# A nanobody against archaeal RNA polymerase subunit Rpo4

The site on Rpo4, a subunit of archaeal DNA-directed RNA polymerase, posed a problem of mixed chemistry. Its helices presented leucines and aromatic rings among charged side chains, and its loops offered backbone groups, so a binder had to cover oily surface without stranding polar atoms. All structures and outcomes here were computed, and none was measured.

Target sequence: MIGKRVLSQEPVTLAEVKELTEAREKEGELTYEQTLTMDYCNKFAKLDKKKAEELIAEVEGLEKLSRRHAISLSDLLPSNADEIKLLFSKEHFVLSDEEISKLLDIVGKYKG

Starting nanobody: EVQLVESGGGLVQAGGSLRLSCVASGITIGNNFLAWYRQPPGNERDWVATIHGGNTDYADSVKGRFTVSRDNAKNTLYLQMNSLEPEDTATYYCWDVNYGIWGQGTLVTVSS

Folding the sequences together gives this model.
């Protein structure tokens, strides 16, 4: 699997992409595309993998949300209700004000 | 087979418009971090635009002229390029950050 164009058969957080790319760098020289990947994730990944996984576990505790929703929250770390509403605006469900507040509380534990 | 395939590039006069497409197969783009990059001849590949959920962001050089969007039903990412300038001449690449996969690129040439 390592050395294929796809890092994983499932989507992963930016934090995991960063960690996988750093591990590959320790094994040898990165390709041009891998270098661009590392540069992007260094700039935009907001959490380390451990914290991203903790956030994902908390979000998956909510009935309406799945791993892909949790990944999006980990990568974005929304600051307010409007950002959460925009993030999920194309979903088949609508989050209540209470659910949004709970998500902001969860995400807020990881902003720092 | 997992791949991203760009199309829609070509030769266009300054002031003209093009719409690039990036069709994904073997993965579902969903709400992933999706980006357009471009590589001018003889230069580095530079970030152009990102879409994640309902959020978009653009390089200063293309703000107001380029629009990134996606159609999840067609599993396709788009870049609408208006008011093209010779400096926009580049190979344009799409990238799904969460899967770590790049497309092969499509050449855009803007003549004066």
């Amino acid at each position: 699997m390592i050395g294929k164009r796809v890092l994983s058969q499932e989507p992963v957080t930016l934090a995991e992409v960063k960690e996988l790319t750093e591990a590959r760098e320790k094994e040898g020289e990165l390709t041009y595309e891998q270098t661009l990947t590392m540069d992007y994730c260094n700039k935009f990944a907001k959490l380390d993998k451990k914290k991203a996984e903790e956030l994902i576990a908390e979000v998956e505790g909510l009935e309406k949300l799945s791993r892909r929703h949790a990944i999006s929250l980990s990568d974005l770390l929304p600051s307010n209700a409007d950002e959460i509403k925009l993030l999920f605006s194309k979903e088949h469900f609508v989050l209540s004000d209470e659910e949004i507040s709970k998500l902001l509380d969860i995400v807020g534990k990881y902003k720092g | 087979e997992v791949q991203l395939v760009e199309s829609g590039g070509g030769l266009v006069q300054a002031g003209g418009s093009l719409r690039l497409s990036c069709v994904a197969s073997g993965i579902t783009i969903g709400n992933n971090f999706l980006a357009w990059y471009r590589q001018p001849p003889g230069n580095e590949r530079d970030w152009v635009a990102t879409i994640h959920g309902g959020n978009t962001d653009y390089a200063d050089s293309v703000k107001g002229r380029f629009t990134v969007s996606r159609d999840n039903a067609k599993n396709t990412l788009y870049l609408q390029m208006n008011s093209l300038e010779p400096e926009d001449t580049a190979t344009y690449y799409c990238w799904d950050v969460n899967y770590g996969i790049w497309g092969q690129g499509t050449l855009v040439t803007v003549s004066s």

Numbering is sequential along each chain. Each trial changed the nanobody and was compared with the template, the best design up to that point.

## CDR2 and the target's helices

Trial 1 changed glycine 54 to phenylalanine and asparagine 55 to glutamate, where the old residues had grazed target Leu86 and Leu76, respectively. The pair left the predicted interaction essentially alone and was not kept. Phe54 lay against target Leu76, Pro78, Glu83, Leu86 and Leu87, while Glu55 found no steady partner. Contacts lost elsewhere may have offset the new packing.

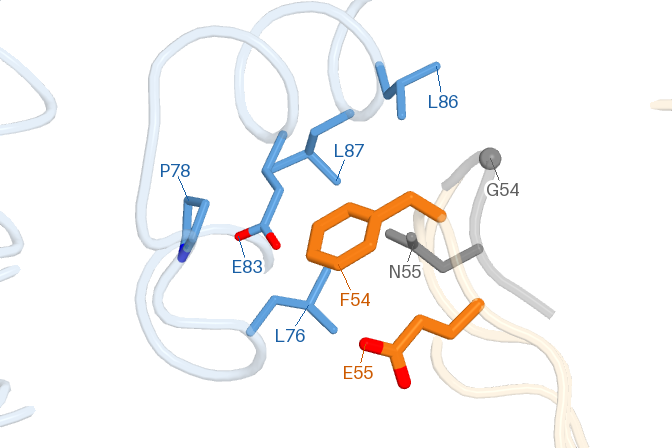
Glycine 54 to phenylalanine and asparagine 55 to glutamate near target Leu76, Glu83 and Leu86, with old side chains gray, new ones orange and target residues blue. In every panel, a dashed line is a polar contact in that particular model; the text goes by what most predictions agree on, which may be fewer bonds.

Trial 2 changed threonine 50, which brushed target Tyr40, to leucine. Predicted affinity decreased, and the template stood. The variant could not be placed reliably on the target, so contacts offered no explanation.

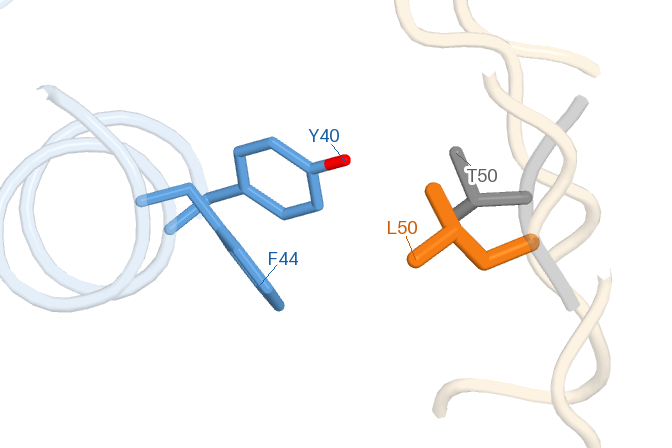
Threonine 50 to leucine near target Tyr40 and Phe44.

## CDR3 and the target's N-terminal loop

Trial 3 changed tyrosine 99 to phenylalanine. The tyrosine had rested along target Gln9, Glu10 and Pro11, with a backbone hydrogen bond to Leu7. The variant was expected to bind about as well as the template, which stayed. Phe99 kept these contacts, suggesting that the hydroxyl contributed little.

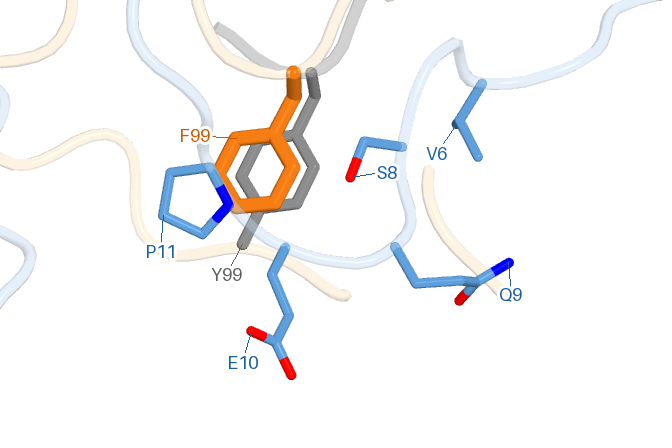
Tyrosine 99 to phenylalanine beside target Gln9, Glu10 and Pro11.

Trial 4 changed histidine 52, lightly touching target Ser72, Asp75 and Leu76, to glutamate, and tyrosine 99, on the same loop as before, to histidine. Put simply, the binder was predicted to stick just as before, and neither change was kept. Glu52 and His99 hydrogen-bonded to the target backbone at Leu76 and Gln9, respectively, for no evident net gain.

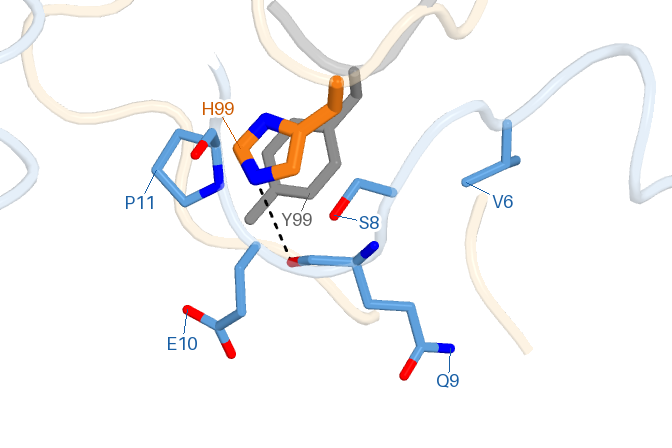
Tyrosine 99 to histidine beside target Gln9, Glu10 and Pro11.

Trial 5 again changed tyrosine 99 to histidine, now with valine 97 to glutamine. The valine had sat against target Leu14 and Tyr40. This pair greatly weakened the predicted interaction and was dropped. No dependable binding arrangement emerged. Since His99 had been tolerated in trial 4, suspicion fell on the polar glutamine in an oily spot, though it was never tested alone.

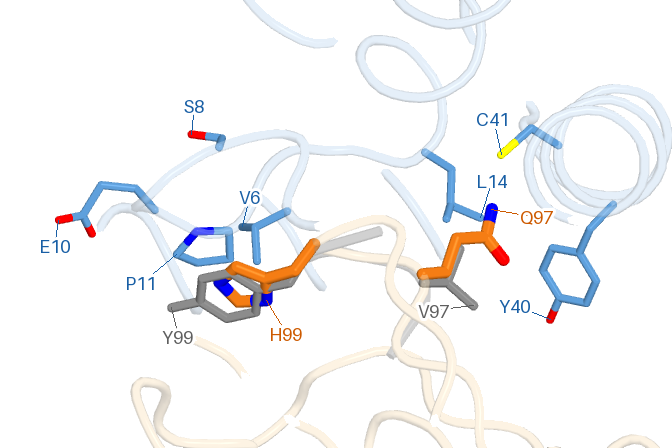
Valine 97 to glutamine and tyrosine 99 to histidine, laid onto the template's pose near target Pro11, Leu14 and Tyr40.

Trial 6 changed tyrosine 99, lying along target Gln9 to Pro11, to arginine. Predicted affinity increased, and the variant became the template. Arg99 touched target Ser8 and Pro11 and hydrogen-bonded to the Gln9 backbone, while binder Gly54 gained a backbone bond to target Leu86. His99 had also bonded to Gln9, so the benefit may have come from arginine's reach or a resettling of the binder.

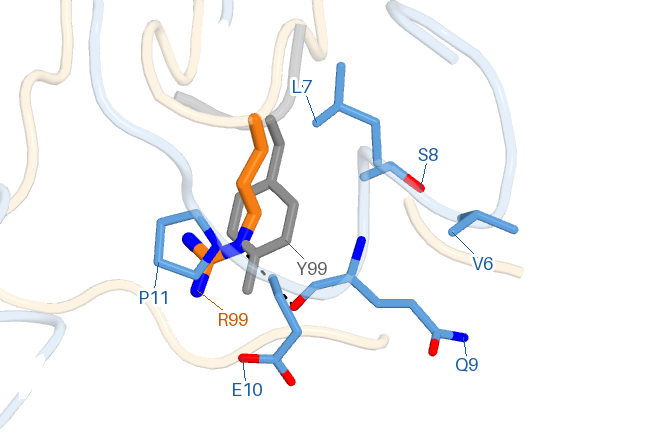
Tyrosine 99 to arginine beside target Ser8, Gln9 and Pro11.

## The surface from Leu14 to Lys90 of the target

Trial 7 changed glycine 54, with its backbone bond to target Leu86, to aspartate, and glycine 100, which had no steady contact, to methionine. The variant was predicted to bind more avidly and became the template. Asp54 kept the backbone bond and added a hydrogen bond to target Ser89 and a salt bridge to Lys90. Met100 reached target Val17. Both matched their partners chemically, and the credit could not be divided.

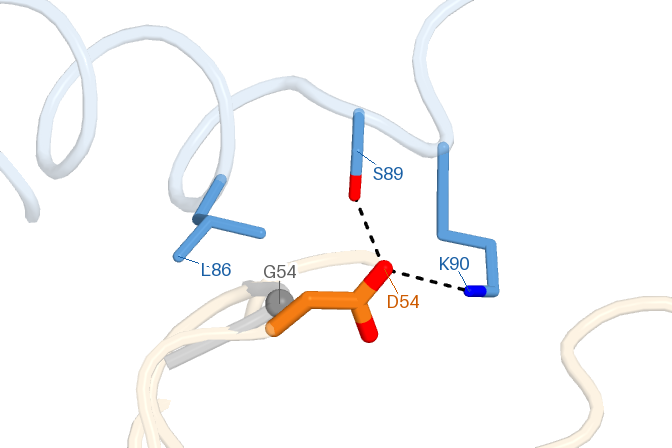
Glycine 54 to aspartate beside target Leu86, Ser89 and Lys90.

Trial 8 changed phenylalanine 33, which lay against target Leu14 and Tyr40, to methionine. The binder was predicted to stick more tightly, and Met33 joined the template. It kept both contacts and reached target Asp75, while binder Tyr37, Trp47 and Thr50 engaged target Tyr40. The slimmer, flexible side chain probably let these neighbors close around the ring.

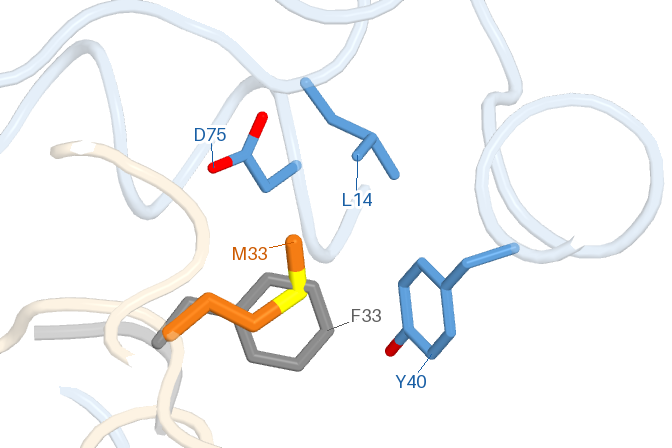
Phenylalanine 33 to methionine beside target Leu14, Tyr40 and Asp75.

Trial 9 changed asparagine 98 to leucine. The asparagine had touched target Pro11, bonded to the Val12 backbone through both its main chain and side chain, and hydrogen-bonded to Asp75. The change weakened the predicted interaction and was discarded. Leu98 touched target Pro11 and Leu14 but lost the hydrogen bonds, which oily contact apparently could not replace.

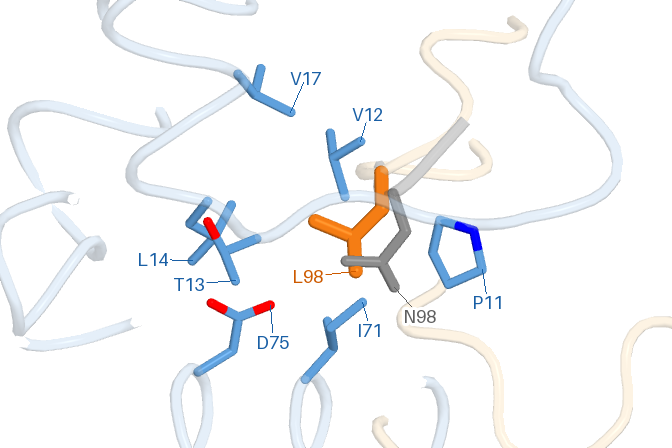
Asparagine 98 to leucine near target Pro11, Val12, Leu14 and Asp75.

Trial 10 changed aspartate 54, the partner of target Leu86, Ser89 and Lys90, to glutamate. Predicted affinity stayed put, as did the template. Glu54 kept the Leu86 backbone bond and lay against Lys90, without the salt bridge or Ser89 bond. Those particular links therefore seemed dispensable, at least while the charge remained.

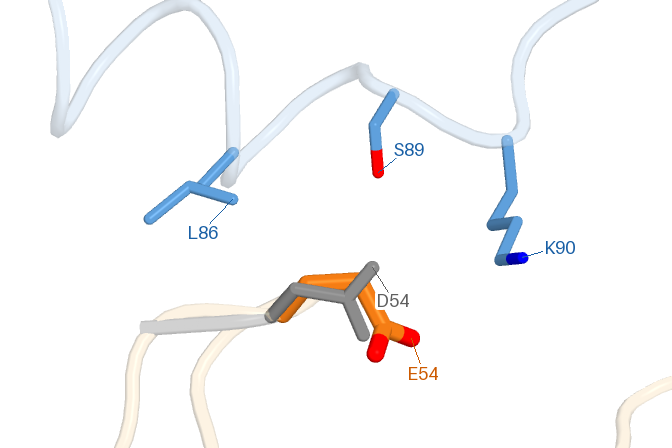
Aspartate 54 to glutamate beside target Leu86, Ser89 and Lys90.

Trial 11 changed methionine 100, resting on target Val17, to tryptophan. The variant was expected to bind far less avidly and was set aside. Trp100 touched target Val17, Thr21 and Thr37, so lack of contact did not explain the result. The rigid ring may have been too bulky between these helices.

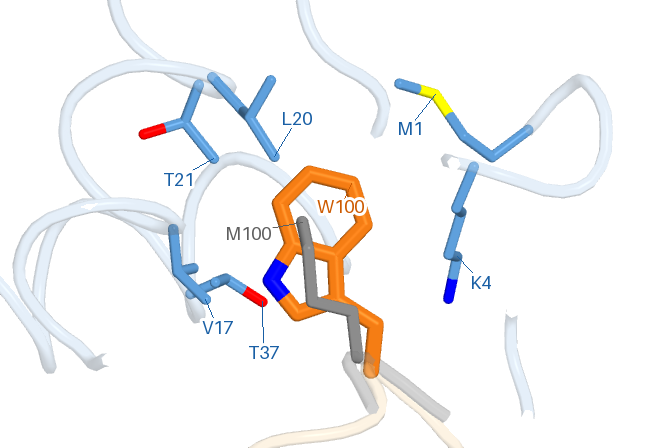
Methionine 100 to tryptophan near target Val17, Thr21 and Thr37.

Trial 12 changed asparagine 55 to arginine. The asparagine had nestled against target Leu76, Glu83 and Leu86, hydrogen-bonding to the Glu83 backbone. The binder was predicted to stick less tightly, so Asn55 stayed. Arg55 formed a salt bridge with target Glu83, which apparently did not repay the loss of the backbone bond and Leu86 contact.

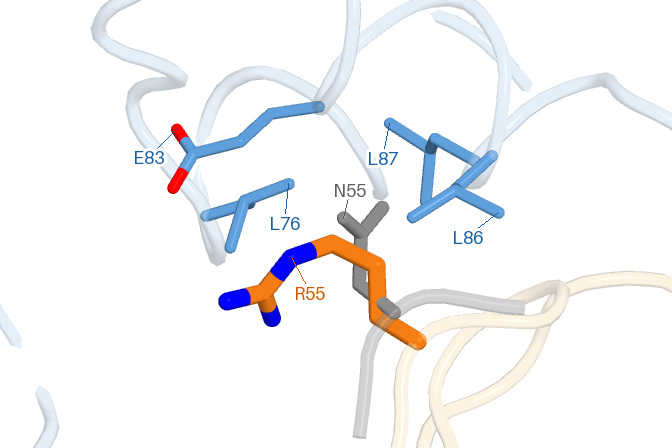
Asparagine 55 to arginine beside target Leu76, Glu83 and Leu86.

## The target's loops and Asp75

Trial 13 changed asparagine 98, which bridged target Val12 and Asp75, to tryptophan, and arginine 99, on target Gln9 and Pro11, to aspartate. The pair greatly weakened the predicted interaction and was dropped. Trp98 still bonded to Asp75 but lay against target Ile71 and Ser72, while Asp99 paired with target Arg5. Both had let go of the Gln9 to Val12 stretch, a likely cause.

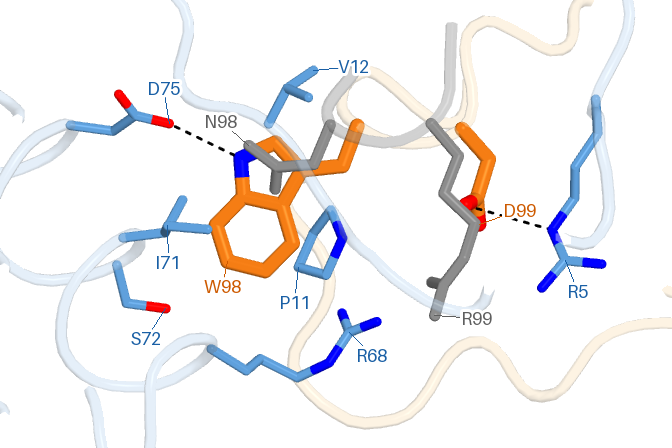
Asparagine 98 to tryptophan and arginine 99 to aspartate near target Arg5, Val12, Ile71 and Asp75.

Trial 14 changed histidine 52, against target Asp75 and Leu76, to arginine. Predicted affinity held about level, and the template was unchanged. Arg52 kept the Leu76 contact without forming a salt bridge to Asp75. Together with trial 4, this suggested little preference for charge here.

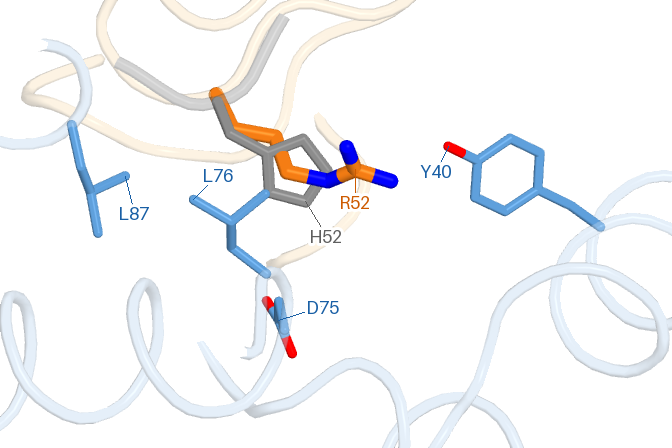
Histidine 52 to arginine near target Asp75 and Leu76.

Trial 15 changed glycine 26, which had no steady target contact, to serine. The variant was expected to bind about as well as the template and was not kept. Ser26 also stayed clear of the target, which probably explained the indifference.

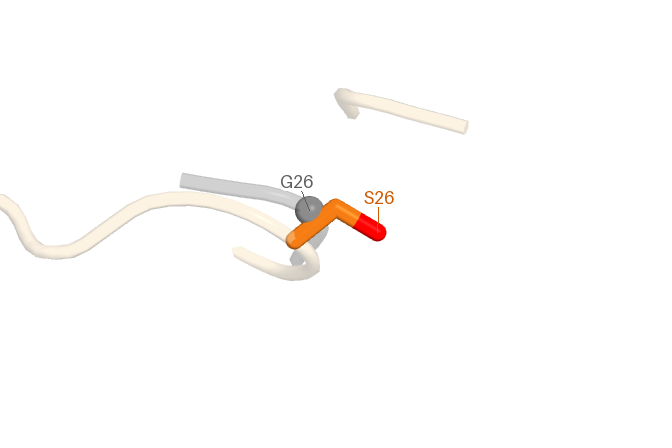
Glycine 26 to serine, with no target residue close enough to be drawn.

Trial 16 changed aspartate 54, bonded to target Leu86, Ser89 and Lys90, to phenylalanine. The binder was predicted to stick less tightly, and Asp54 stayed. Phe54 touched Leu86 and Lys90 without the polar links, and binder Asn55 lost its hold on target Glu83. The ring had been tolerated in trial 1, but there it had displaced only a glycine.

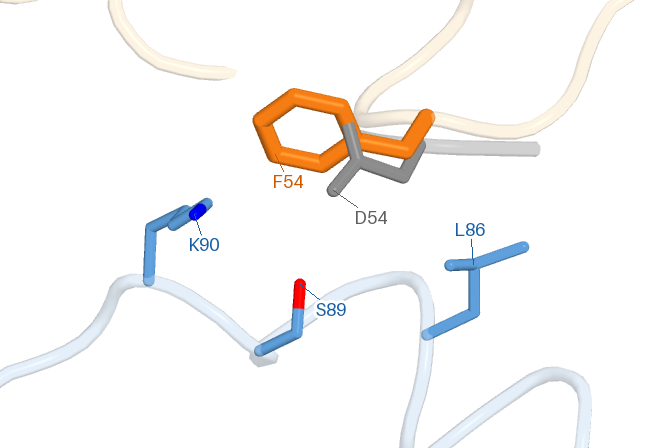
Aspartate 54 to phenylalanine beside target Leu86, Ser89 and Lys90.

Trial 17 changed asparagine 98, the link between target Val12 and Asp75, to glutamine. This weakened the predicted interaction and was not adopted. Gln98 kept the main-chain bond to Val12 and the bond to Asp75, but its side chain no longer bonded to the Val12 backbone. An extra methylene probably spoiled the geometry.

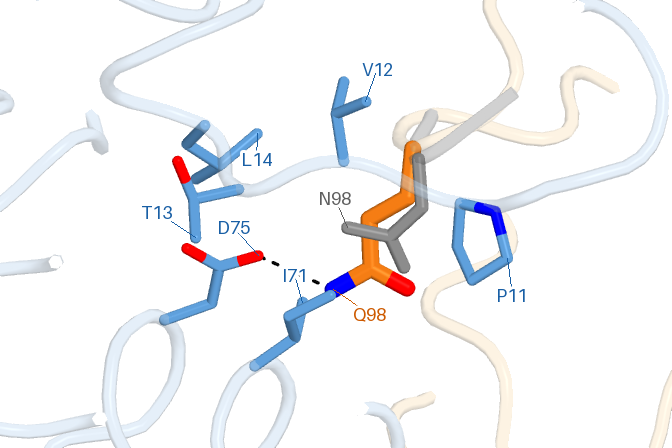
Asparagine 98 to glutamine near target Pro11, Val12 and Asp75.

Trial 18 changed asparagine 32, which skimmed target Pro11, and asparagine 98, bonded to target Val12 and Asp75, both to aspartate. Predicted affinity fell sharply, and the template stood. Asp32 had no steady contact. Asp98 lost the side-chain hydrogen bonds and put its negative charge beside target Asp75. Repulsion was plausible, though Asp32 may have contributed.

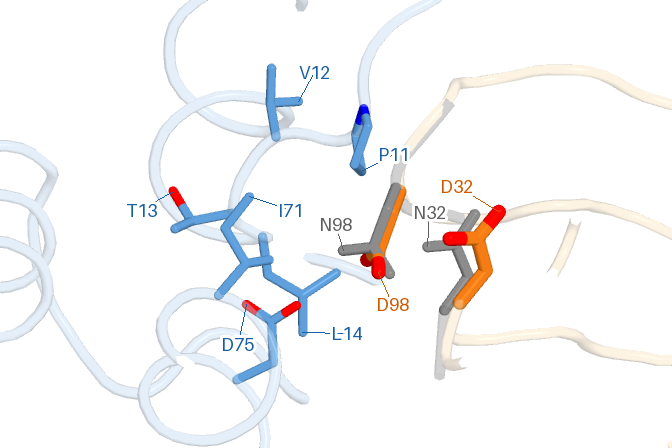
Asparagine 32 to aspartate and asparagine 98 to aspartate, with target Pro11, Val12 and Asp75.

Trial 19 changed asparagine 55, bonded to the target's Glu83 backbone, to isoleucine, and asparagine 98, spanning target Val12 and Asp75, to glutamine. The variant was predicted to bind less avidly and was discarded. Ile55 added contact with target Leu87 but lost the Glu83 bond, and Gln98 again lacked its side-chain bond to Val12. Gln98 alone had already lowered predicted affinity, leaving the isoleucine's effect unclear.

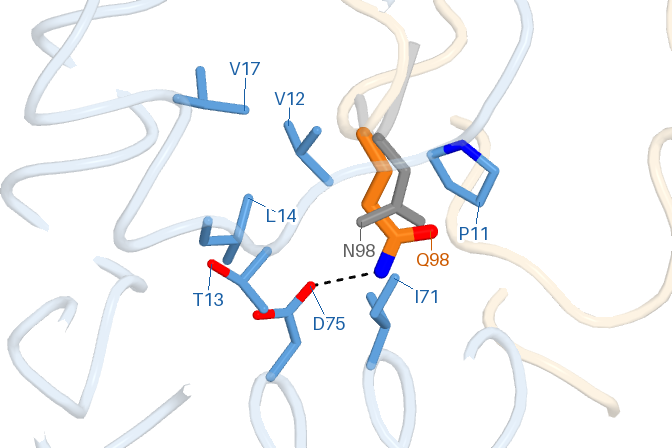
Asparagine 98 to glutamine near target Val12, Leu14 and Asp75.

## The whole interface

The best design came from trial 8 and carried phenylalanine 33 to methionine, glycine 54 to aspartate, tyrosine 99 to arginine and glycine 100 to methionine. It was predicted to bind far better than the starting nanobody, with a confidently modelled interface.

Final sequence: EVQLVESGGGLVQAGGSLRLSCVASGITIGNNMLAWYRQPPGNERDWVATIHGDNTDYADSVKGRFTVSRDNAKNTLYLQMNSLEPEDTATYYCWDVNRMIWGQGTLVTVSS

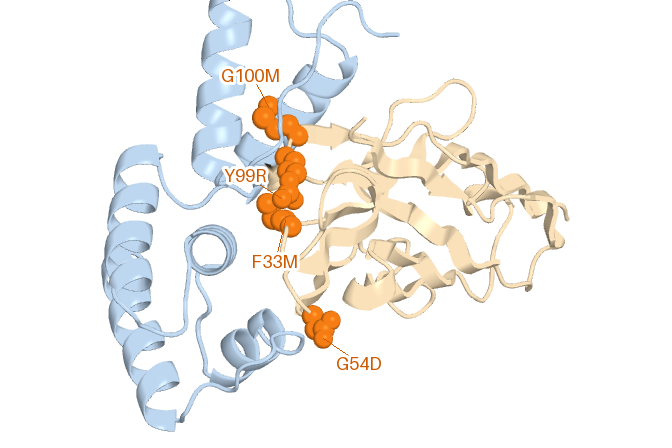
The final complex, with the target pale blue, the binder pale orange and side chains that differ from the start as orange spheres.

The predictions favored a binder that surrounded target Tyr40, using flexible Met33 alongside Tyr37, Trp47, Thr50 and Trp95. Binder Glu44, Arg45 and Trp102, never varied, covered target Tyr32, Glu33 and Leu36. In CDR3, the preference was for Asn98, a short, neutral amide bridging the target's Val12 backbone and Asp75, followed by arginine at 99 and methionine at 100. In CDR2, it was for an acidic side chain at 54 near target Lys90 and asparagine at 55, while position 52 was more forgiving.

The predictions argued against leucine at binder position 50, arginine at 55, tryptophan at 100 and, less certainly, glutamine at 97. Above all, they disfavored giving up hydrogen bonds to the target's backbone in exchange for bulk or a new salt bridge.